# Substitutions at a nanobody interface on a maestro heat-like repeat protein

Target, maestro heat-like repeat-containing protein family member 7 from *Chrysemys picta bellii* (possibly one domain of it): MVVCPSQVRPQVRSAAIMLFTELLNTVKRRQKPLLQEEVTRSLVPLLLHLQDEDPDVGKRCQKALAGCFQLLGWSCPKQINSKKAWHTHPRVVDKICQHSVLKLKSVSDILLQCLDHLQSPQAPIRRAAAIFIGNHDFS

Binder, the starting nanobody (VHH): EVQLVESGGGVVQPGGSLRLSCVASRIIVSESVMAWYRQTPGNQRDWLATIIPGGETFYADSVKGRFTVSRDNAKNTVYLQMNSLRPEDTALYYCRDGRYLYWGQGTLVTVSS

Modelled complex:
């Protein structure tokens, strides 16, 4: 579980994301349904922390998101599976976020996660959360 | 249940200014995420600006520098100050709370010569 990564040290945030990604890589096909809700709940923190000021956190968010999309069976922009660091390219990040927003259906959990990130100590993450809330129809 | 009532719309010439108001009930605007949107016929609503409980504000690129969101806690009201208006700003303007996702009825702004 990726919990309030903005309020812990970068090394802890980075390690938590790495462990989550390793979990995704070891999941057997029969176990996928057991993880779908946890993976869905992890999407918003990962999307917002693409803008983390620590570059290792951003890079690991990129890798984790690719694993999440694969587990969820989402068709996705070609760039998400790239080994190059697309998390530093704003157009690619915007495309990935928009694609993710269109597929998210749960209003209460997703909105609460975004609202929590409006209190992040990192200004880029507060801005990303506000834009995410503004551009997403949580109906 | 939350109610949001927008007002202050009207007809203005290009380059002019208007201030929109959104009076809220059953939420406290100073403790809420409040946002402004606009909609033209046949299109989805576009996000414009947000103010959060700490008072920090965020803007869409299309309105940054021309629009300012603010609030008056005593009146439980959120404002959108719109300056340097252009014909493409003609739209129905809505406020929205970020927790319960209620919309107001909208207030029409027309920018024409």
């Amino acid at each position: 579980m990726v919990v309030c990564p903005s309020q812990v040290r970068p090394q802890v945030r980075s390690a938590a994301i790495m462990l989550f990604t390793e979990l995704l890589n070891t999941v057997k096909r029969r176990q996928k349904p057991l993880l779908q809700e946890e993976v869905t709940r992890s999407l918003v923190p990962l999307l917002l922390h693409l803008q983390d000021e620590d570059p290792d956190v951003g890079k690991r968010c990129q890798k984790a998101l690719a694993g999440c999309f694969q587990l969820l069976g989402w068709s996705c922009p070609k760039q998400i599976n790239s080994k190059k660091a697309w998390h530093t390219h704003p157009r690619v990040v915007d495309k990935i976020c928009q694609h993710s927003v269109l597929k998210l259906k749960s209003v209460s959990d997703i909105l609460l996660q975004c609202l929590d990130h409006l209190q992040s100590p990192q200004a880029p993450i507060r801005r990303a959360a506000a834009i995410f809330i503004g551009n997403h129809d949580f109906s | 249940e939350v109610q949001l009532v927008e007002s202050g719309g009207g007809v203005v010439q290009p380059g002019g200014s208007l201030r929109l108001s959104c009076v809220a009930s059953r939420i406290i605007v100073s403790e809420s995420v409040m946002a402004w949107y606009r909609q033209t016929p046949g299109n989805q609503r576009d996000w414009l600006a947000t103010i959060i409980p700490g008072g920090e504000t965020f803007y869409a690129d299309s309105v940054k520098g021309r629009f300012t969101v603010s609030r008056d806690n005593a009146k439980n009201t959120v404002y959108l100050q719109m300056n340097s208006l252009r014909p493409e700003d003609t739209a129905l303007y809505y406020c929205r709370d970020g927790r319960y996702l209620y919309w107001g009825q909208g207030t029409l702004v027309t920018v024409s010569s």

## The site and the starting interface

Residues are numbered sequentially along each chain as shown, so the nanobody numbers do not follow an antibody scheme.

The starting nanobody sits on a largely helical part of the target. One region is greasy, with target L111, L115 and L118 along it. Another carries two positive charges, target R126 and R127, beside A130, I131 and G134. Target D137 and F138 lie close to the chain's end.

The binder meets this surface with all three CDRs and some framework. In CDR1, V33 rests against target L115 and L118. In CDR2, I52 also covers L118, E56 forms a salt bridge with R126, and F58 lies over R126, R127 and A130. In CDR3, R96 forms a salt bridge with D137, while L101 sits between L111 and F138. From the framework, Y37 hydrogen-bonds to the backbone of G134, and W47 covers I131 and G134.

Everything here, structures and outcomes alike, is computed from predicted interfaces; nothing has been measured. In each trial the substitutions are made on the parent sequence, meaning the best design so far, which at first is the starting nanobody.

## Trial 1: E56F and L101D

Our model suggests that E56F together with L101D strongly hinders recognition of the target. In the parent sequence, E56 in CDR2 pairs with target R126, and L101 in CDR3 fills a nonpolar spot between L111 and F138. The model finds no reliable placement for the variant, so there are no new contacts to compare. A likely reason is that D101 brings a negative charge to a greasy contact, although E56F may contribute too. The parent sequence stays as it was.

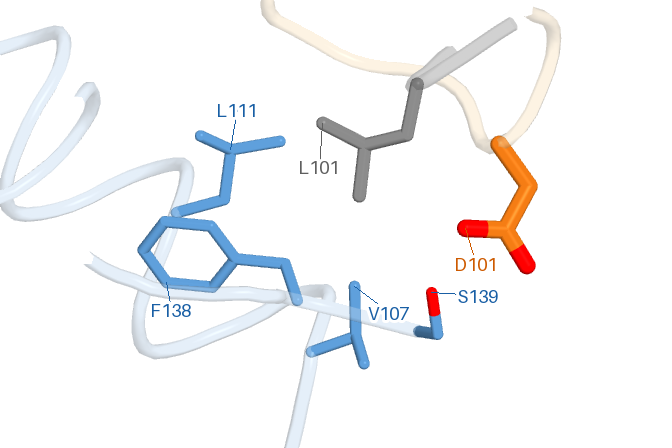
L101D near target V107, L111, F138 and S139, with the old side chain gray, the new one orange and the target's residues blue; the variant is laid onto the earlier pose. Here and below, any dashes link polar atoms that lie close in one sampled model; the text counts only contacts that most of the models share.

## Trial 2: I52R, G98R and L101V

Next to the parent sequence, the variant carrying I52R, G98R and L101V is predicted to bind the target far worse. I52 covers target L118, L101 contacts L111 and F138, and G98 in CDR3 only grazes L111. The model cannot say with confidence where the variant docks. I52R probably hurts, since it puts a charged chain where a nonpolar one met a leucine, but the trial does not separate the three changes. None is carried forward.

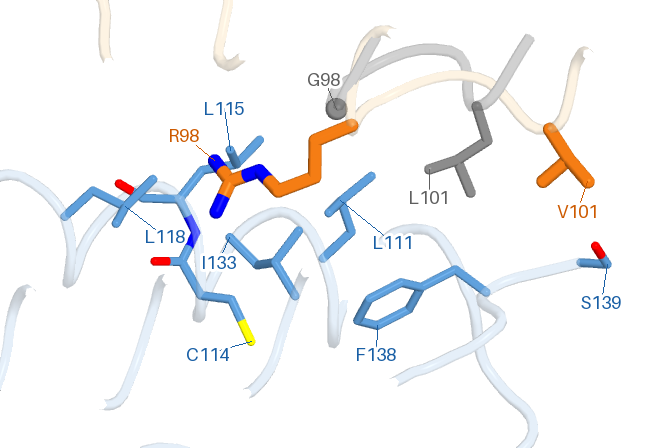
G98R and L101V near target L111, L115, I133 and F138, with the variant laid onto the earlier pose.

## Trial 3: I52Y, F58M and R96K

Introducing I52Y, F58M and R96K into the binder is predicted to decrease its affinity for the target, a plain loss. Here the model does offer a pose, but on a different part of the target. Y52 now contacts P77, K95 and H99, with a hydrogen bond to H99, and M58 lies against S75, C76 and P77. In the parent sequence these positions covered L118 and the R126, R127 and A130 patch. K96 keeps its positive charge, yet it meets L102 instead of pairing with D137. The new contacts evidently do not make up for the old ones, and the parent sequence is kept.

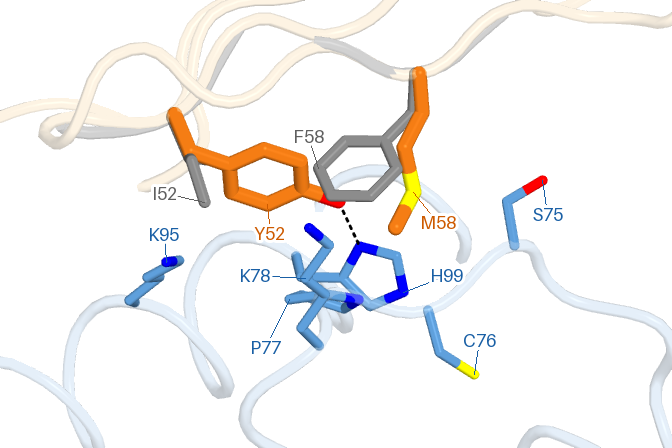
I52Y and F58M near target S75, C76, P77, K95 and H99, with the old binder laid onto the new pose.

## Trial 4: Y100N and L101G

Y100N with L101G is probably a much worse binder, by the model's prediction. Y100, in CDR3, has no steady contact with the target in the parent sequence, whereas its neighbour L101 touches L111 and F138. No trustworthy pose emerges for the pair. Glycine has no side chain to cover those two residues, which may explain the loss, but the trial does not test Y100N alone. Both substitutions are dropped.

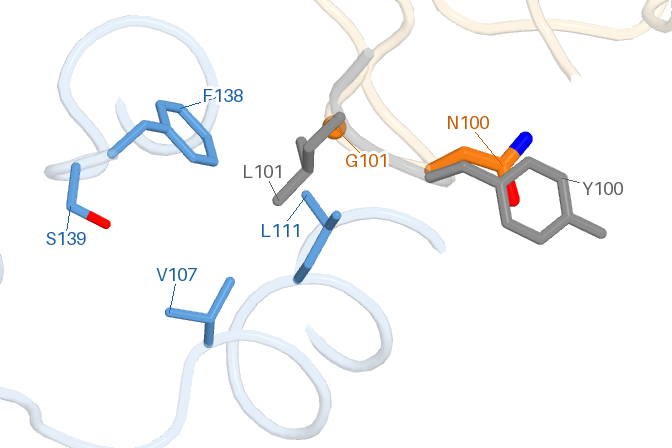
Y100N and L101G near target V107, L111, F138 and S139.

## Trial 5: I52F, G98L and R99N

Binding after I52F, G98L and R99N is predicted to be far worse than that of the parent sequence. I52 contacts target L118, while G98 and R99 each make only a slight contact with L111. The variant's position on the target is left uncertain. I52F and G98L both keep or add nonpolar character near leucines, so greasiness alone evidently does not secure this interface. The contacts do not show which change is responsible, and the parent sequence is unchanged.

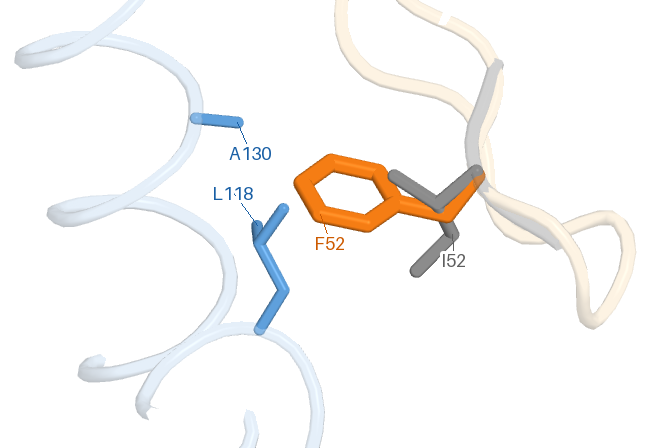
I52F near target L118 and A130, with the variant laid onto the earlier pose.

## Trial 6: F58V, R96D and G98I

Our model suggests that F58V, R96D and G98I in combination strongly hinder recognition of the target. F58 spreads over target R126, R127 and A130, R96 pairs with D137, and G98 lies at the edge of L111. Once more, the model reaches no dependable docking. R96D offers one plausible cause, because it places a negative charge where a positive one faced the acidic D137. F58V also shrinks an aromatic contact, so the blame cannot be assigned. Nothing is carried forward.

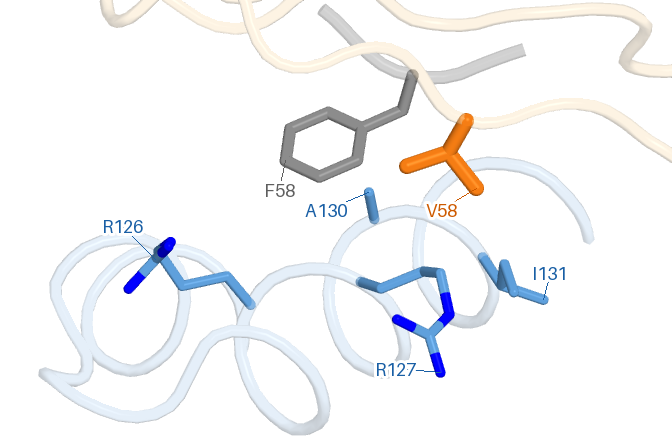
F58V near target R126, R127, A130 and I131.

## Trial 7: E56R, F58Y and L101I

Next to the parent sequence, the variant with E56R, F58Y and L101I is predicted to bind the target far worse. F58Y and L101I are conservative, keeping an aromatic ring and a nonpolar chain respectively. E56R is not: it reverses the charge that pairs with target R126. Arginine there would likely be repelled by R126 and perhaps by R127. The model gives no pose worth reading contacts from, so the two milder changes are not cleared. The parent sequence stands.

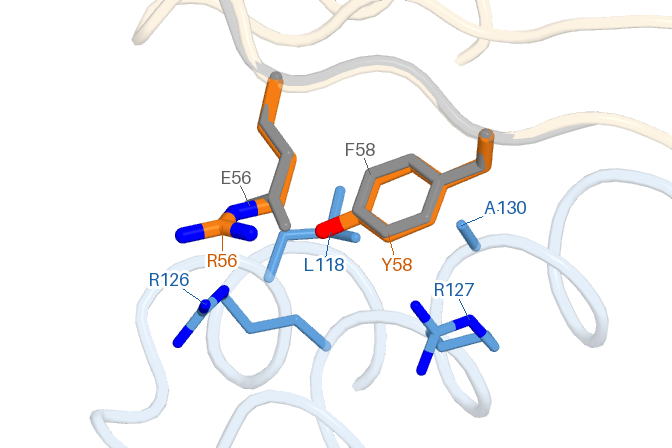
E56R and F58Y near target L118, R126, R127 and A130, with the variant laid onto the earlier pose.

## Trial 8: E56N and R99K

Introducing E56N and R99K into the binder is predicted to decrease its affinity for the target by a large margin. E56N keeps a polar side chain but removes the negative charge, so the salt bridge with target R126 is no longer possible. That is the likelier cause, since R99K preserves the charge of a residue that has only a marginal contact with L111. The variant's docking is too uncertain to confirm this. Neither substitution is kept.

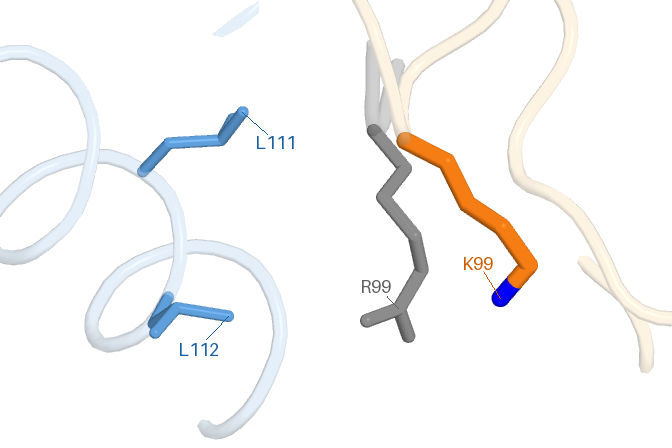
R99K near target L111 and L112, with the variant laid onto the earlier pose.

## Trial 9: E56D, F58I and G98A

E56D, F58I and G98A together are probably a neutral change, according to the model. The pose shifts, and contacts are exchanged. D56 keeps the acid on a shorter chain but no longer holds R126 steadily. I58 leaves the arginine patch for L118, where I52 loses its contact, and A98 rests on L111. W47 trades G134 for A130, and R96 gives up D137 for a hydrogen bond to the backbone of I133. Gains and losses seem to offset each other. With no predicted improvement, the parent sequence stays.

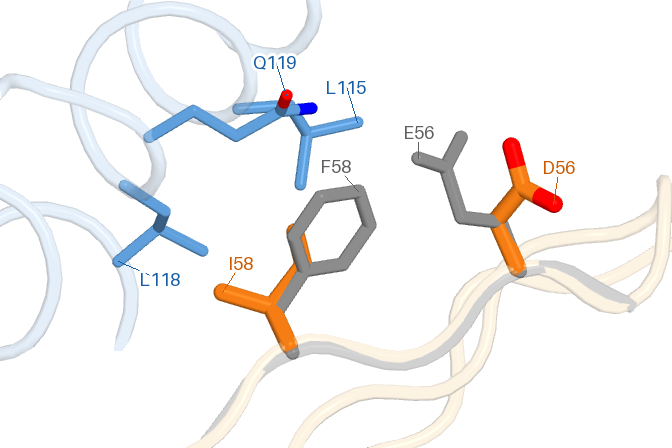
E56D and F58I near target L115, L118 and Q119, with the old binder laid onto the new pose.

## Trial 10: E56Y and F58E

Binding after E56Y and F58E is predicted to be far worse than that of the parent sequence. Together the two changes remove the acid from position 56 and place one at position 58, where an aromatic ring had covered target R126, R127 and A130. A negative charge near two arginines might seem welcome, yet the model finds no convincing pose. The nonpolar area of F58 is probably missed, though E56Y also costs the original salt bridge. The parent sequence is retained.

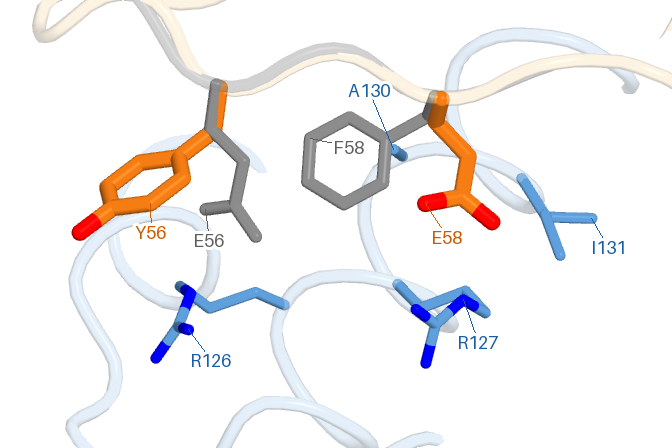
E56Y and F58E near target R126, R127, A130 and I131, with the variant laid onto the earlier pose.

## Trial 11: V33F, I52F and R96T

Our model suggests that V33F, I52F and R96T as a set strongly hinder recognition of the target. V33 in CDR1 and I52 in CDR2 share target L118, and V33 also reaches L115. Both become larger aromatics, which may crowd this shared spot. R96T, meanwhile, removes the charge that paired with D137. No firm pose is available to weigh these effects against one another, and all three substitutions are set aside.

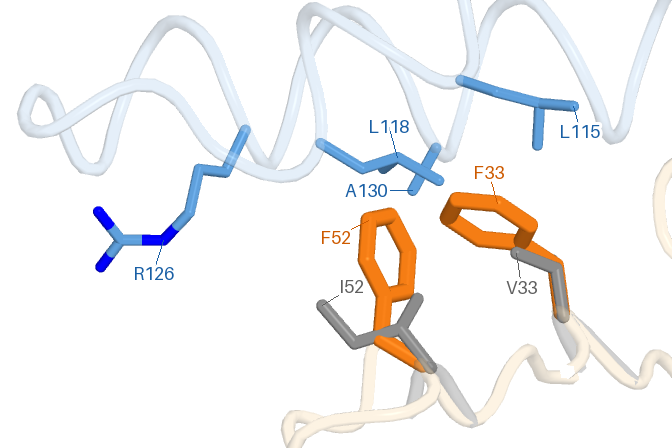
V33F and I52F near target L115, L118, R126 and A130, with the variant laid onto the earlier pose.

## Trial 12: F58W and L101F

Next to the parent sequence, the F58W and L101F variant is predicted to bind the target far worse. Both positions stay nonpolar and both gain bulk. F58 had covered target R126, R127 and A130, and L101 had sat against L111 and F138. Larger side chains may simply not fit at one or both places, but the model's docking is too unsure to show it. The parent sequence is still the starting nanobody.

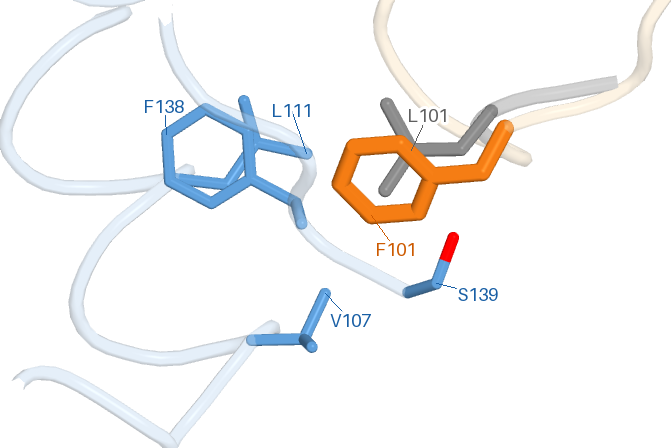
L101F near target V107, L111, F138 and S139, with the variant laid onto the earlier pose.

## Trial 13: I28S and Y100N

Introducing I28S and Y100N into the binder is predicted to increase its affinity for the target, a plain gain. Neither position, in CDR1 or CDR3, has a steady target contact before or after. Both changes give smaller, more polar side chains, but the contacts do not explain the improvement or say which one matters. Y100N also appeared beside L101G in a much weaker variant, so its effect may depend on its company. Both substitutions are carried forward, and the parent sequence now has S28 and N100.

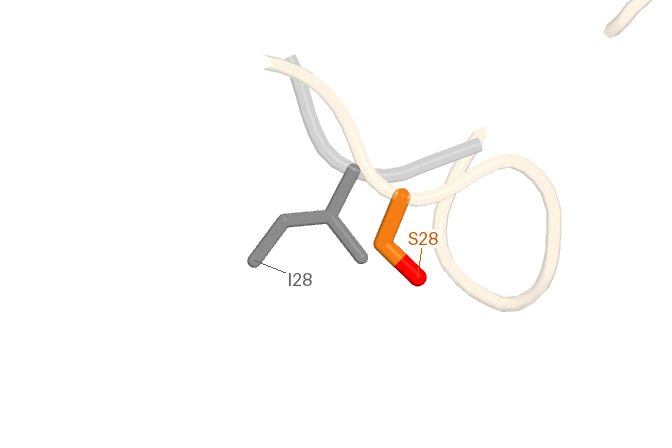
I28S in CDR1, with no target residue close enough to be drawn.

## Trial 14: R96A and L101I

R96A with L101I is probably a worse binder, by prediction, and the loss is plain. In the new parent sequence, R96 has only a slight contact with target D137, and L101 touches L111, F138 and S139. Both contacts disappear in the variant, although the binder's R99 moves onto L111. Isoleucine is as greasy as leucine but differently branched, so shape may matter at position 101; R96A could equally contribute. The parent sequence keeps R96 and L101.

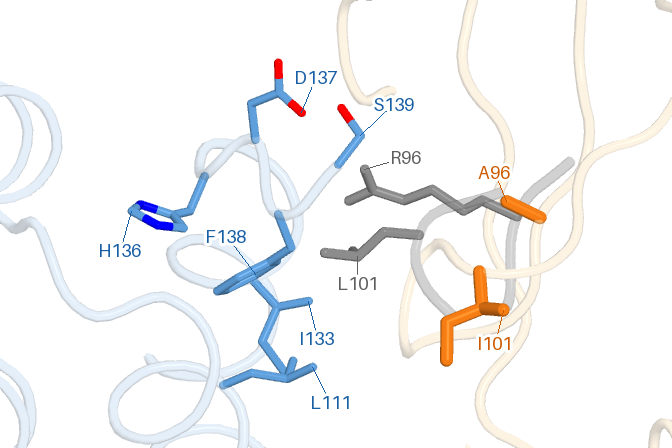
R96A and L101I near target L111, I133, D137, F138 and S139.

## Trial 15: E56M, R96Q and G98R

Binding after E56M, R96Q and G98R is predicted to be far worse than that of the parent sequence. E56 both touches target R126 and forms a salt bridge with it; methionine could keep some contact but not the charge pairing. R96Q also gives up a charge near D137, while G98R adds one near L111. The lost pairing at R126 is a reasonable suspect, but the variant has no settled pose to test it. All three are discarded.

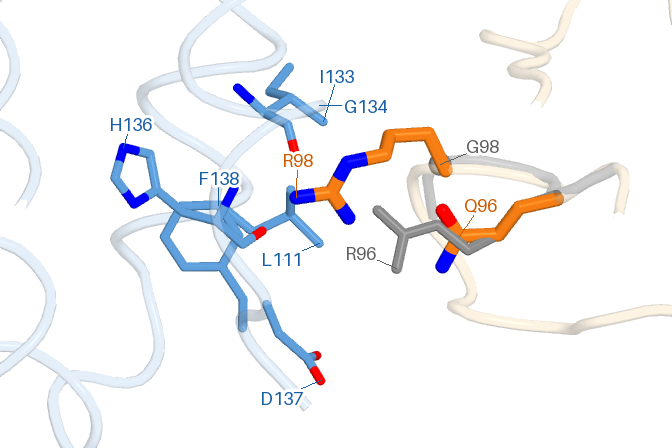
R96Q and G98R near target L111, I133, G134, D137 and F138, with the variant laid onto the earlier pose.

## Trial 16: V33I and R96G

Our model suggests that V33I combined with R96G strongly hinders recognition of the target. V33I is a small enlargement of a nonpolar side chain that contacts target L115 and L118. R96G removes a whole side chain, but one with only a slight contact to D137. Neither loss looks large enough to account for the outcome, and the uncertain docking offers no further clue. The parent sequence does not change.

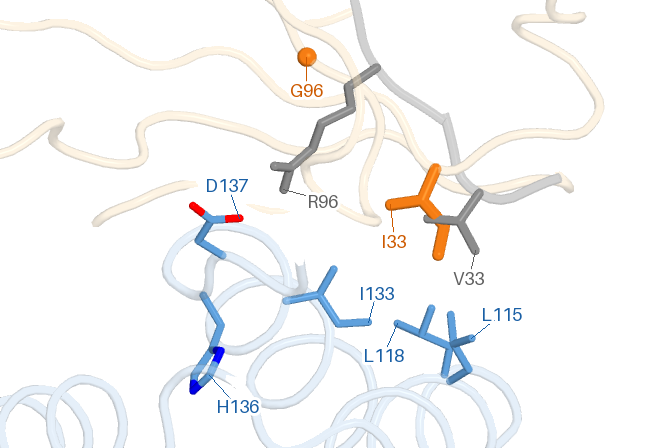
V33I and R96G near target L115, L118, I133 and D137.

## Trial 17: G55D, T57S and N100R

Next to the parent sequence, the variant with G55D, T57S and N100R is predicted to bind the target about equally well. Positions 55 and 57 are in CDR2 and position 100 is in CDR3. None has a steady target contact before or after, which fits the flat result, even though two of the changes introduce charge. The parent sequence keeps G55, T57 and N100.

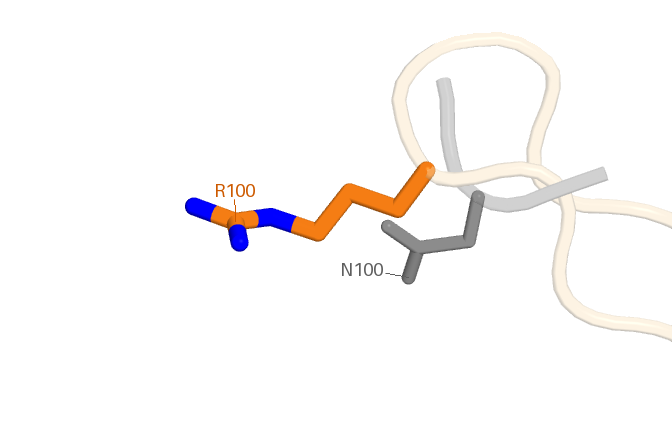
N100R in CDR3, with no target residue close enough to be drawn.

## Trial 18: P53I, T57S and G98V

Introducing P53I, T57S and G98V into the binder is predicted to increase its affinity for the target, again a plain gain. I53 and S57, both in CDR2, make no steady contact. V98 makes light contact with target L111, L115 and I133, where G98 had only grazed L111. A modest nonpolar side chain suits those neighbours, so G98V may help, but the trial does not isolate it. All three substitutions are carried forward.

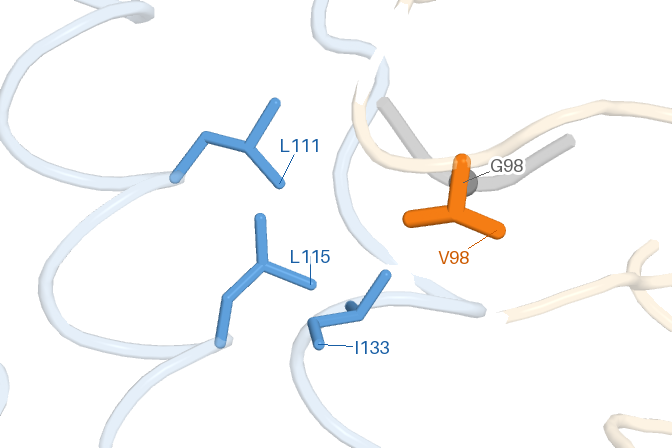
G98V near target L111, L115 and I133.

## The final design

The best design overall carries I28S, P53I, T57S, G98V and Y100N: EVQLVESGGGVVQPGGSLRLSCVASRISVSESVMAWYRQTPGNQRDWLATIIIGGESFYADSVKGRFTVSRDNAKNTVYLQMNSLRPEDTALYYCRDVRNLYWGQGTLVTVSS

It is predicted to bind far better than the starting nanobody, and its modelled interface is held with moderate confidence. V33, I52, E56, F58 and W47 keep their main contacts. Y37 still touches G134, L101 still covers L111, and R99 now rests on L115. One blemish is K64, in the framework, which sits near the like-charged target R127.

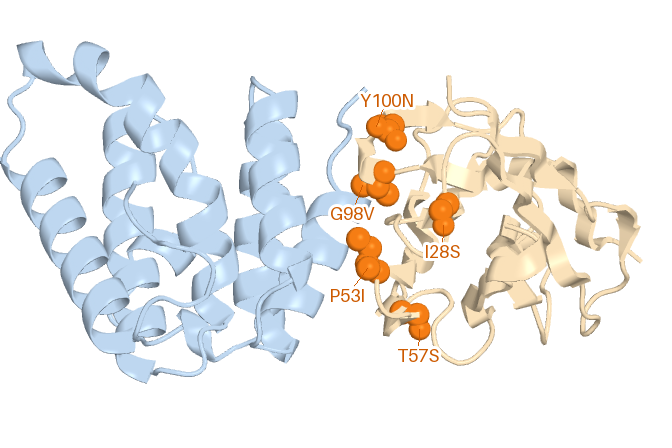
The whole final complex, target pale blue and binder pale orange, with the side chains that differ from the start as orange spheres.

## What this target wants from a binder

The predictions favor a nonpolar core against target L111, L115 and L118, flanked by an acid facing R126. V33, I52 and L101 supply much of that core. Every variant that altered one of them was predicted to be worse, even when the replacement was also nonpolar, so the safest course is to keep their exact size and shape. Those changes always came with others, however, so no single one is proven harmful.

At position 56, the predictions favor glutamate. Aromatic, neutral and positively charged replacements all appeared in much weaker variants, and aspartate was tolerated only in a combination that shifted the pose. At position 58, phenylalanine is the best-supported choice over R126, R127 and A130; isoleucine was tolerated in that same shifted combination.

R96 is worth keeping, though not clearly for its salt bridge with D137, which was lost once without any predicted cost. R99 also merits caution, as both variants that changed it fared much worse in company.

Position 98 seems to accept a small nonpolar side chain: alanine appeared in a neutral set and valine in an improved one, while leucine, isoleucine and arginine appeared only in much weaker sets. Positions away from the contacts, such as 28, 53, 57 and 100, offer room to adjust the binder, for reasons the contacts do not reveal. What to avoid above all is charge in the leucine-facing core, loss of the acid at position 56, and several simultaneous changes to the residues that carry the interface.